# Designing a minibinder against a CYTH domain-containing protein

The target is a CYTH domain-containing protein from Alphaproteobacteria.

Target sequence: MELPKYALFEHERRFLVDPARCPPLDGAAMVRIEDLYIVATRLRLRRVTGAGAAPVYKLCRKYLSDDPVSAPITNLYLTAEEFAQLDVLPGNRISKCRYRIDGFGLDVFEGRHAGLIIAEIEAPTQAAVLAQMMPGWAMREVTGDPAYSGAELARTA

Starting minibinder: MRELTEEEKRINEENFKDLEELGKKLNKSAAELLSEVFEYLPPEFDEIGAILKYAKEYFEKKLAEAS

Predicted structure:
Amino acid sequence: MELPKYALFEHERRFLVDPARCPPLDGAAMVRIEDLYIVATRLRLRRVTGAGAAPVYKLCRKYLSDDPVSAPITNLYLTAEEFAQLDVLPGNRISKCRYRIDGFGLDVFEGRHAGLIIAEIEAPTQAAVLAQMMPGWAMREVTGDPAYSGAELARTA
Amino acid sequence: MRELTEEEKRINEENFKDLEELGKKLNKSAAELLSEVFEYLPPEFDEIGAILKYAKEYFEKKLAEAS
């Protein structure tokens, strides 16, 4: 598939976190992330709140990629009103708290996925993200594993 | 982040409804049509209102060409 002209590449690796080794989360910067994966599309509507900042609203589309580490994405930042107009669409919802630790975003899931912690790290280039060593608190890498995609987790939430 | 005017809100709502009607003819939801146009977006479309208008015009044209 040809890349859309204006999509940006996201270079990202994801790790399943060992709950017994999880770094301390109290005191780390935290945001709440609420996602809607809009049914029958590749669109994700996201609201991010917390950390003493104004809410952030985004609409993201990930494009197909043969490379599990690097995929093109389009991110549109939305006003609160634009978000509200889209937030009524049918889809699968999931929420999590994201903690910033050592350059990683550790996503702590609640509800049906309570106990699941996934760490994500991004870098400006594929080479930089591939150079990242697996953190000592991680059980295994789940980059590109469909069972741990946001869309699949939202579907089974 | 800028606020939408009342006119912009009305236009966005109208364009979304038009996209829903187009979707009925194409057996797809408005959200599916919106998602499809992301494959073709020009760089100046960085607001959802512009994308909704583009999607409406794009699928109106596709239906006209099929008739």
């Amino acid at each position: 598939m040809e890349l859309p002209k204006y999509a940006l590449f996201e270079h990202e690796r994801r790790f399943l976190v060992d709950p017994a080794r999880c770094p301390p989360l109290d005191g780390a910067a935290m945001v709440r992330i609420e996602d809607l994966y809009i049914v029958a599309t590749r669109l994700r509507l996201r609201r991010v709140t917390g950390a003493g900042a104004a809410p952030v609203y985004k609409l993201c589309r990930k494009y197909l990629s043969d490379d599990p580490v690097s995929a093109p994405i389009t991110n549109l930042y939305l006003t609160a009103e634009e978000f509200a107009q889209l937030d009524v669409l049918p889809g699968n919802r999931i929420s999590k708290c994201r903690y910033r630790i050592d350059g990683f975003g550790l996503d702590v899931f609640e509800g049906r996925h309570a106990g699941l912690i996934i760490a994500e790290i991004e870098a400006p280039t594929q080479a930089a993200v591939l150079a990242q060593m697996m953190p000592g608190w991680a059980m295994r890498e789940v980059t590109g594993d469909p069972a741990y995609s946001g869309a699949e987790l939202a579907r089974t939430a | 982040m800028r606020e939408l005017t009342e006119e912009e809100k009305r236009i966005n709502e109208e364009n979304f409804k038009d996209l829903e009607e187009l979707g009925k003819k194409l057996n797809k939801s408005a959200a599916e049509l919106l998602s499809e146009v992301f494959e073709y977006l020009p760089p100046e479309f960085d607001e959802i209102g512009a994308i909704l208008k583009y999607a409406k015009e794009y699928f109106e044209k596709k239906l006209a060409e099929a008739s």

Every structure and outcome here is a computer prediction, and none has been measured.

## The second helix and the amino terminus

The first variant changes binder Leu4 to Ile and Phe38 to Met, and predicted binding is reduced. In the starting design, Leu4 rests against target Glu81 and Glu82. Phe38 lies among target Leu43, Leu59, Arg61, Thr74 and Leu76, with a backbone hydrogen bond to Tyr63. The variant has no reliable placement. A flexible methionine may fill that largely nonpolar site less well than a ring, though Ile4 could also contribute.

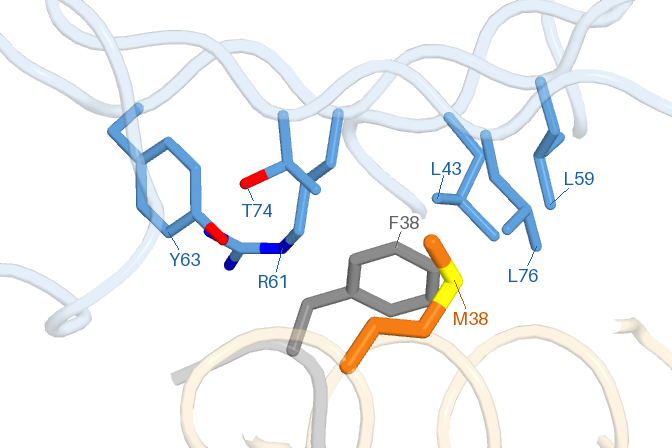
Binder Phe38 to Met beside target Leu43, Leu59, Arg61, Tyr63, Thr74 and Leu76, with the old side chain gray, the new one orange and target residues blue. The close-ups each come from a single predicted structure, whose polar contacts are dashed; the text counts only contacts that most of the models share.

With binder Glu39 to Ser and Leu41 to Met, predicted binding is essentially unchanged. Ser39 trades the salt bridge to target Arg61 for a hydrogen bond and packs against target Pro4 and Tyr63, which may compensate. Met41, like the leucine, only grazes target Tyr6. The starting design remains the baseline.

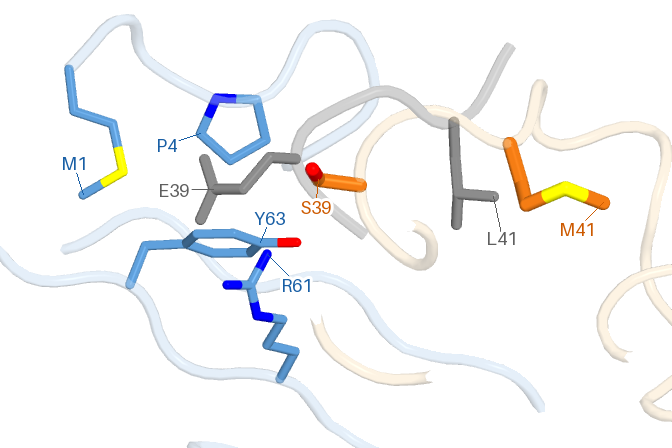
Binder Glu39 to Ser and Leu41 to Met, with target Met1, Pro4, Arg61 and Tyr63.

Changing binder Ser35 to Arg and Pro43 to Arg is strongly disfavored by the calculation. Ser35 normally sits against target Thr41 and Leu43, with a backbone hydrogen bond to Arg61, while Pro43 leans on target Tyr6. No convincing complex emerges. Charge repulsion is a plausible cause, since the replacements bring arginines near target Arg42, Arg61 and Lys5.

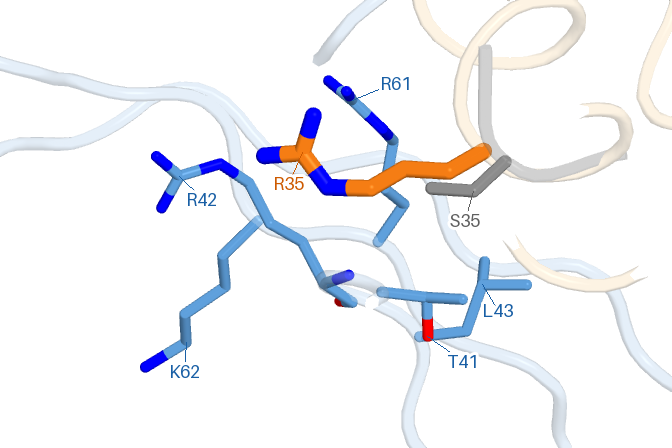
Binder Ser35 to Arg, laid onto the baseline pose, with target Thr41, Arg42, Leu43, Arg61 and Lys62.

Binder Met1 to Ser with Lys9 to Asp comes out behind in the prediction. Met1 lies across target Tyr77, Leu78 and Thr79, and Lys9 against target Glu81. The variant's position is uncertain, but serine offers less nonpolar surface, and aspartate would set one acid beside another. Either could account for the loss.

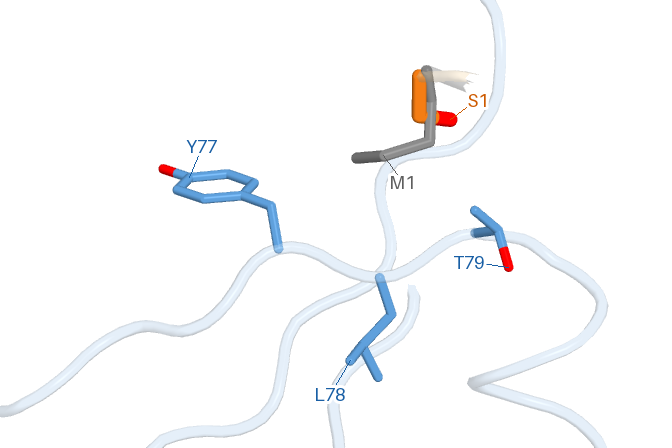
Binder Met1 to Ser, with target Tyr77, Leu78 and Thr79.

## Around the target's Arg42 and Arg61

Binder Ser35 to Glu and Pro43 to Tyr leave the prediction about level, and the baseline stays. Glu35 keeps the packing on target Thr41 and Leu43, forms a salt bridge with Arg61 and hydrogen-bonds to the backbone of Arg42. Tyr43 makes less contact with target Tyr6 than the proline does. The acid looks well matched, and the contacts leave it unclear why no gain follows.

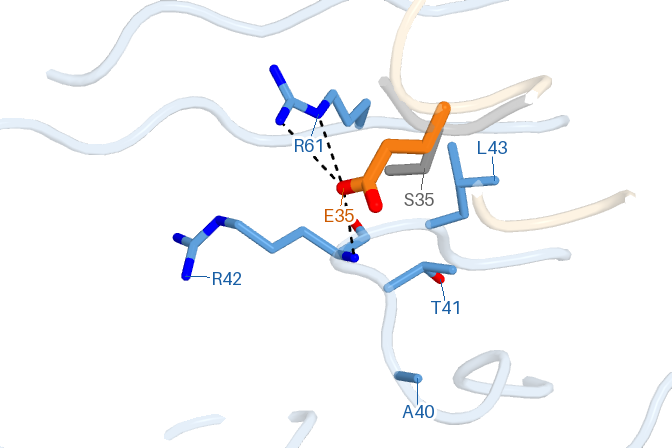
Binder Ser35 to Glu, with target Ala40, Thr41, Arg42, Leu43 and Arg61.

When binder Glu39 goes to Ala and Leu41 to Asp, the modelled interaction gets much weaker. There is no dependable pose to inspect. Alanine can make neither glutamate's salt bridge nor serine's hydrogen bond to target Arg61. Asp41 also puts a charge where nonpolar leucine and methionine are accepted, so both replacements are suspects.

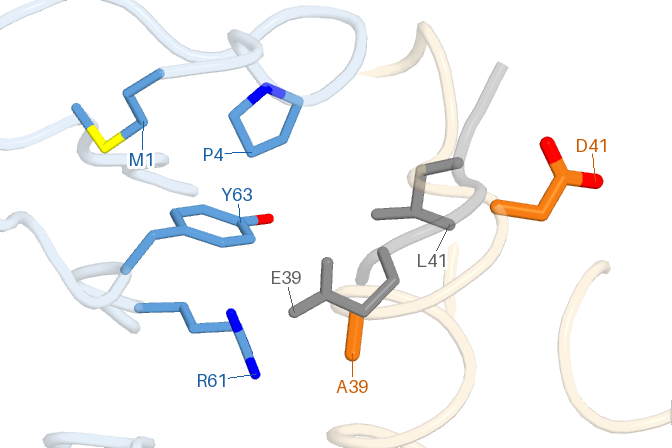
Binder Glu39 to Ala and Leu41 to Asp, with target Met1, Pro4, Arg61 and Tyr63.

Next come binder Ser35 to Asp and Ile48 to Tyr, and predicted binding is greatly improved. Asp35 retains serine's contacts, adding a salt bridge to target Arg61 and a hydrogen bond to the backbone of target Arg42. Where Ile48 meets target Leu78 and Glu82, Tyr48 covers Tyr77, Leu78 and Thr79. Binder Leu34 also settles against target Leu43, Leu59 and Leu86. The shorter acid may seat the helix better than glutamate, but its share cannot be separated from the tyrosine's. This becomes the baseline.

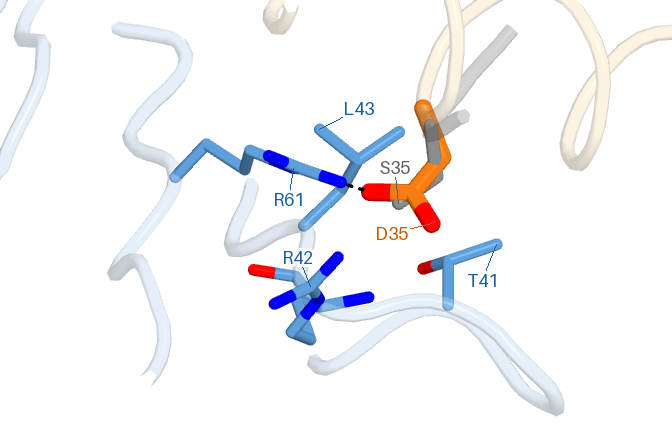
Binder Ser35 to Asp, with target Thr41, Arg42, Leu43 and Arg61.

Binder Asp35 to Ala together with Tyr48 to Lys is predicted to weaken binding sharply. The variant does not dock convincingly. Alanine lacks the carboxylate that engages target Arg42 and Arg61, and lysine brings a charge to the surface around target Leu78, so both sites probably suffer.

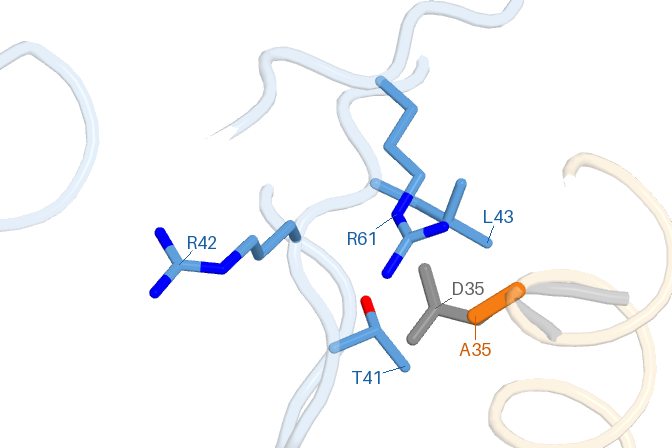
Binder Asp35 to Ala, with target Thr41, Arg42, Leu43 and Arg61.

The calculation favors binder Glu39 to Asp with Glu47 to Leu. In the baseline, Glu39 pairs with target Arg42 and Arg61, whereas Asp39 keeps only the Arg61 bridge. Leu47 gives up glutamate's packing on target Tyr6 and Leu76 and just brushes Glu82. Binder Gly49 gains a backbone hydrogen bond to target Glu82, but the contacts do not readily explain the improvement. Both replacements are carried forward.

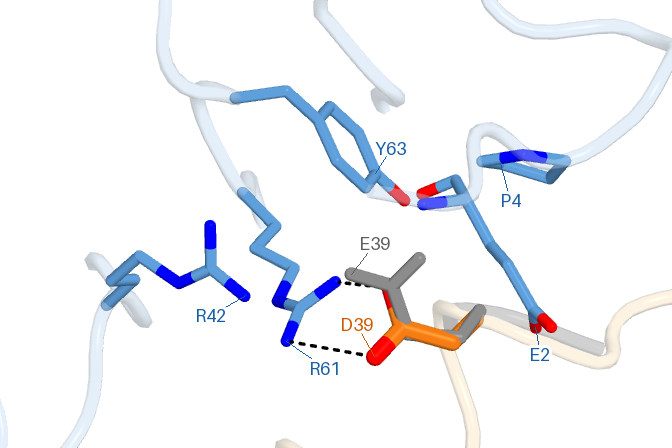
Binder Glu39 to Asp, with target Glu2, Pro4, Arg42, Arg61 and Tyr63.

## The nonpolar surfaces of the second and third helices

A variant with binder Glu36 to Lys and Phe38 to Ile falls far behind in the prediction. Glu36 only skims target Arg61, and Lys36 makes no lasting contact. Ile38 still touches target Arg61 but loses Leu43, Leu59, Thr74, Leu76 and the backbone bond to Tyr63. Binder Leu34 comes away from target Leu43 and Leu59 too. Losing the ring is the likelier cause, although the charge reversal may add to it.

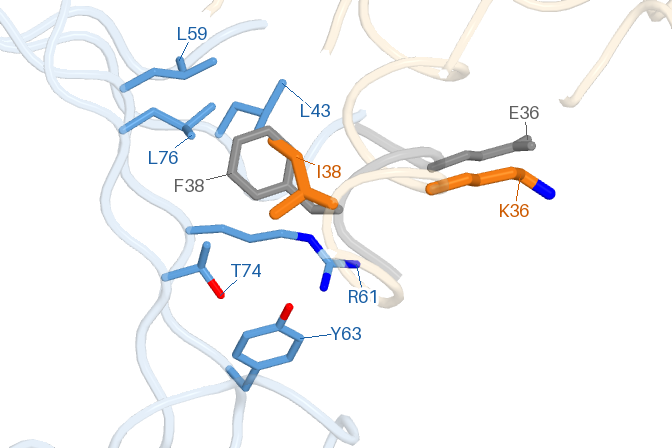
Binder Phe38 to Ile and Glu36 to Lys, with target Leu43, Leu59, Arg61, Tyr63, Thr74 and Leu76.

With binder Leu47 to Glu and Tyr48 to Leu, the modelled interaction gets stronger. Position 47, back to its original residue, remains peripheral and lightly touches target Leu76. Leu48 packs on target Leu78, Glu82 and Leu86, and binder Met1 regains the stretch from target Tyr77 to Thr79 that the tyrosine had covered. Leucine seems to suit the groove while leaving room for the methionine. This is the new baseline.

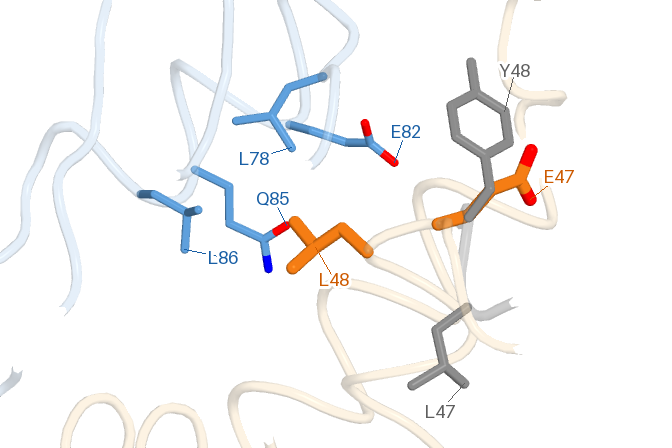
Binder Tyr48 to Leu and Leu47 to Glu, the old binder laid onto the new pose, with target Leu78, Glu82, Gln85 and Leu86.

Predicted binding drops steeply on changing binder Leu34 to Lys and Asp35 to Ala. No trustworthy arrangement is found. Lysine would place a charge where Leu34 meets target Leu43, and alanine again removes the carboxylate beside target Arg42 and Arg61. Both variants with Ala35 lose heavily, which points to the aspartate without isolating it.

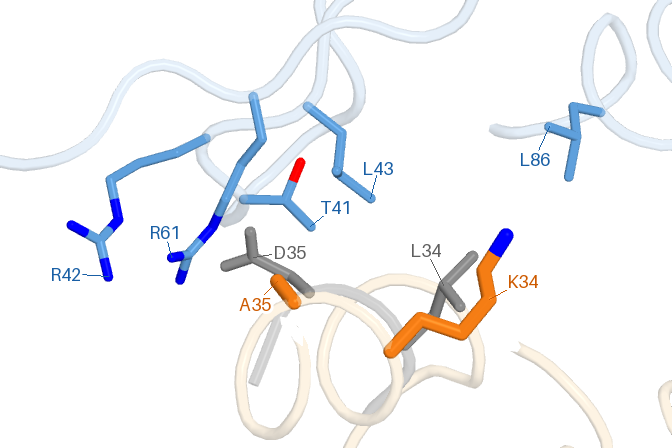
Binder Asp35 to Ala and Leu34 to Lys, laid onto the baseline pose, with target Thr41, Arg42, Leu43, Arg61 and Leu86.

## The first helix, the central contacts and the loop

Binder Asn12 to Gln and Phe45 to Leu make no real difference to the prediction, so neither is kept. Gln12 still hydrogen-bonds to target Gln85 and now reaches Glu82. Leu45 forms a backbone hydrogen bond with target Tyr6, which the phenylalanine hardly contacts. These edge positions appear to accept conservative replacements.

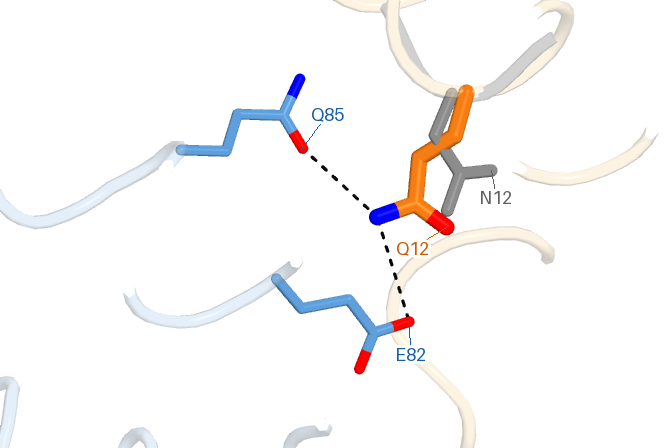
Binder Asn12 to Gln, with target Glu82 and Gln85.

For binder Phe16 to Tyr and Phe38 to Ala, predicted binding is greatly reduced. Tyr16 shifts from target Leu89 to Gln85. Ala38 keeps target Arg61 and the backbone bond to Tyr63 but cannot reach Leu43 or Thr74. Binder Leu34 loses target Leu43, and binder Asp39 loses its bridge to target Arg42, a contact present in this baseline. The ring probably supports its neighbors, though Tyr16 may share responsibility.

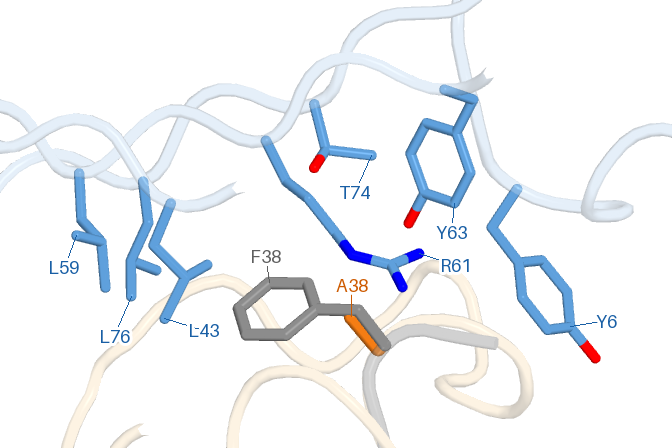
Binder Phe38 to Ala, with target Tyr6, Leu43, Leu59, Arg61, Tyr63, Thr74 and Leu76.

The calculation is indifferent to binder Glu13 to Asn with Pro43 to Trp, and the baseline holds. Asn13 turns a faint contact with target Gln85 into a hydrogen bond. Trp43 merely brushes target Lys5 and Tyr6, where proline packs on Lys5. As with tyrosine earlier, a large ring seems to find no pocket here.

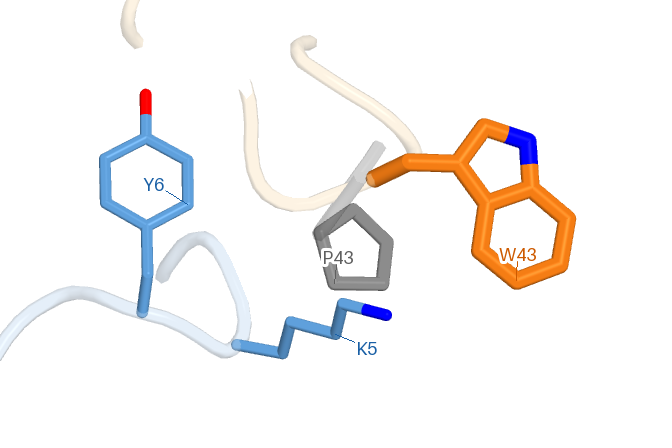
Binder Pro43 to Trp, with target Lys5 and Tyr6.

Binder Glu32 to Phe with Asp35 to Gln is heavily disfavored in the prediction. Phe32 has less contact with target Ala40 than the glutamate does. Gln35 preserves the packing and the hydrogen bond to the backbone of target Arg42, but cannot form the Arg61 salt bridge. Binder Leu34 and Phe38 both lose target Leu43. This suggests that the charge helps seat the helix, although both replacements remove an acid.

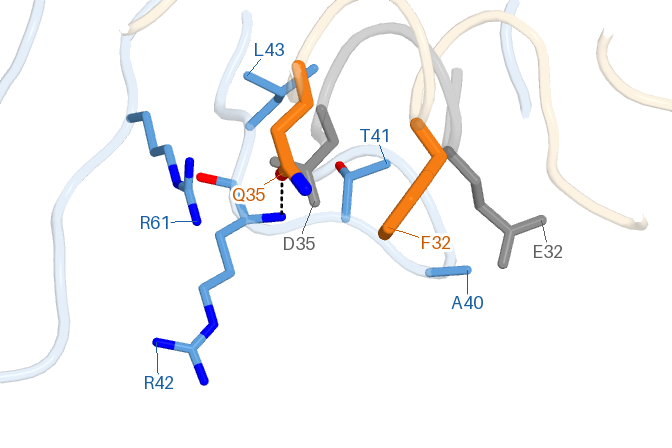
Binder Asp35 to Gln and Glu32 to Phe, with target Ala40, Thr41, Arg42, Leu43 and Arg61.

After binder Leu41 to Pro and Pro42 to Asp, predicted binding is about the same, and neither is adopted. Leu41's packing on target Tyr6 and Pro42's light touch there give way to glancing contacts with target Lys5. These loop contacts apparently contribute little.

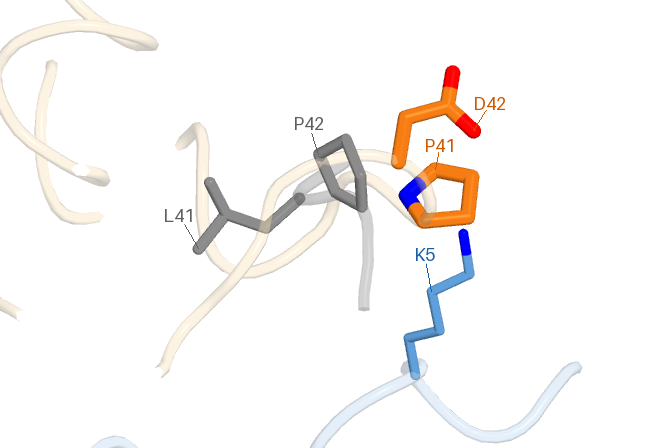
Binder Leu41 to Pro and Pro42 to Asp, the old binder laid onto the new pose, with target Lys5.

## What the target wants from a binder

The best design carries Ser35 to Asp, Glu39 to Asp and Ile48 to Leu. It comes out far ahead of the start in the prediction, with a confidently modelled interface.

Final sequence: MRELTEEEKRINEENFKDLEELGKKLNKSAAELLDEVFDYLPPEFDELGAILKYAKEYFEKKLAEAS

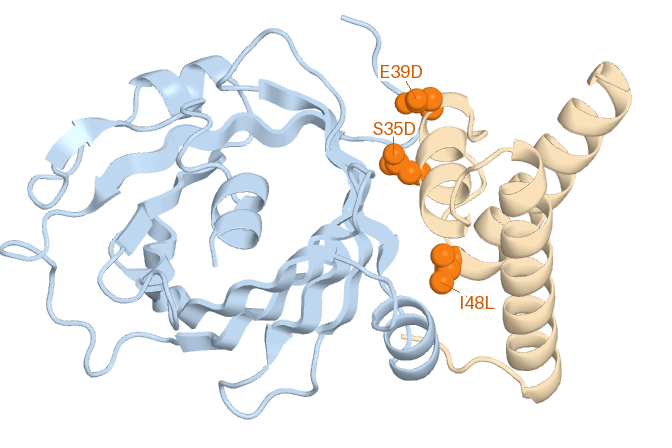
The final complex, with the target pale blue, the binder pale orange and the side chains that differ from the start as orange spheres.

Since replacements come in pairs, individual preferences are inferred. The predictions favor a second helix with short acids at binder positions 35 and 39, facing target Arg42 and Arg61, though serine at 39 is tolerated in the starting design. They also favor Phe38 and Leu34 against target Leu43. Variants with Met, Ile or Ala at 38 all fall behind, as do those with Arg, Ala or Gln at 35.

On the other side of the interface, the predictions favor leucine at binder position 48, between target Leu78 and Leu86, with binder Met1 covering target Tyr77 to Thr79. Binder Lys9 pairs with target Glu81, while binder Phe16 and Ile51 cover target Leu89 and Leu76.

The calculations argue against positive charge near the target's arginines and against lysine at binder positions 34 and 48. Binder positions 12, 13 and 45 allow some variation, as do 41 to 43, although variants with Asp41 or Arg43 fare poorly. None of the replacements at these edges brings a predicted gain.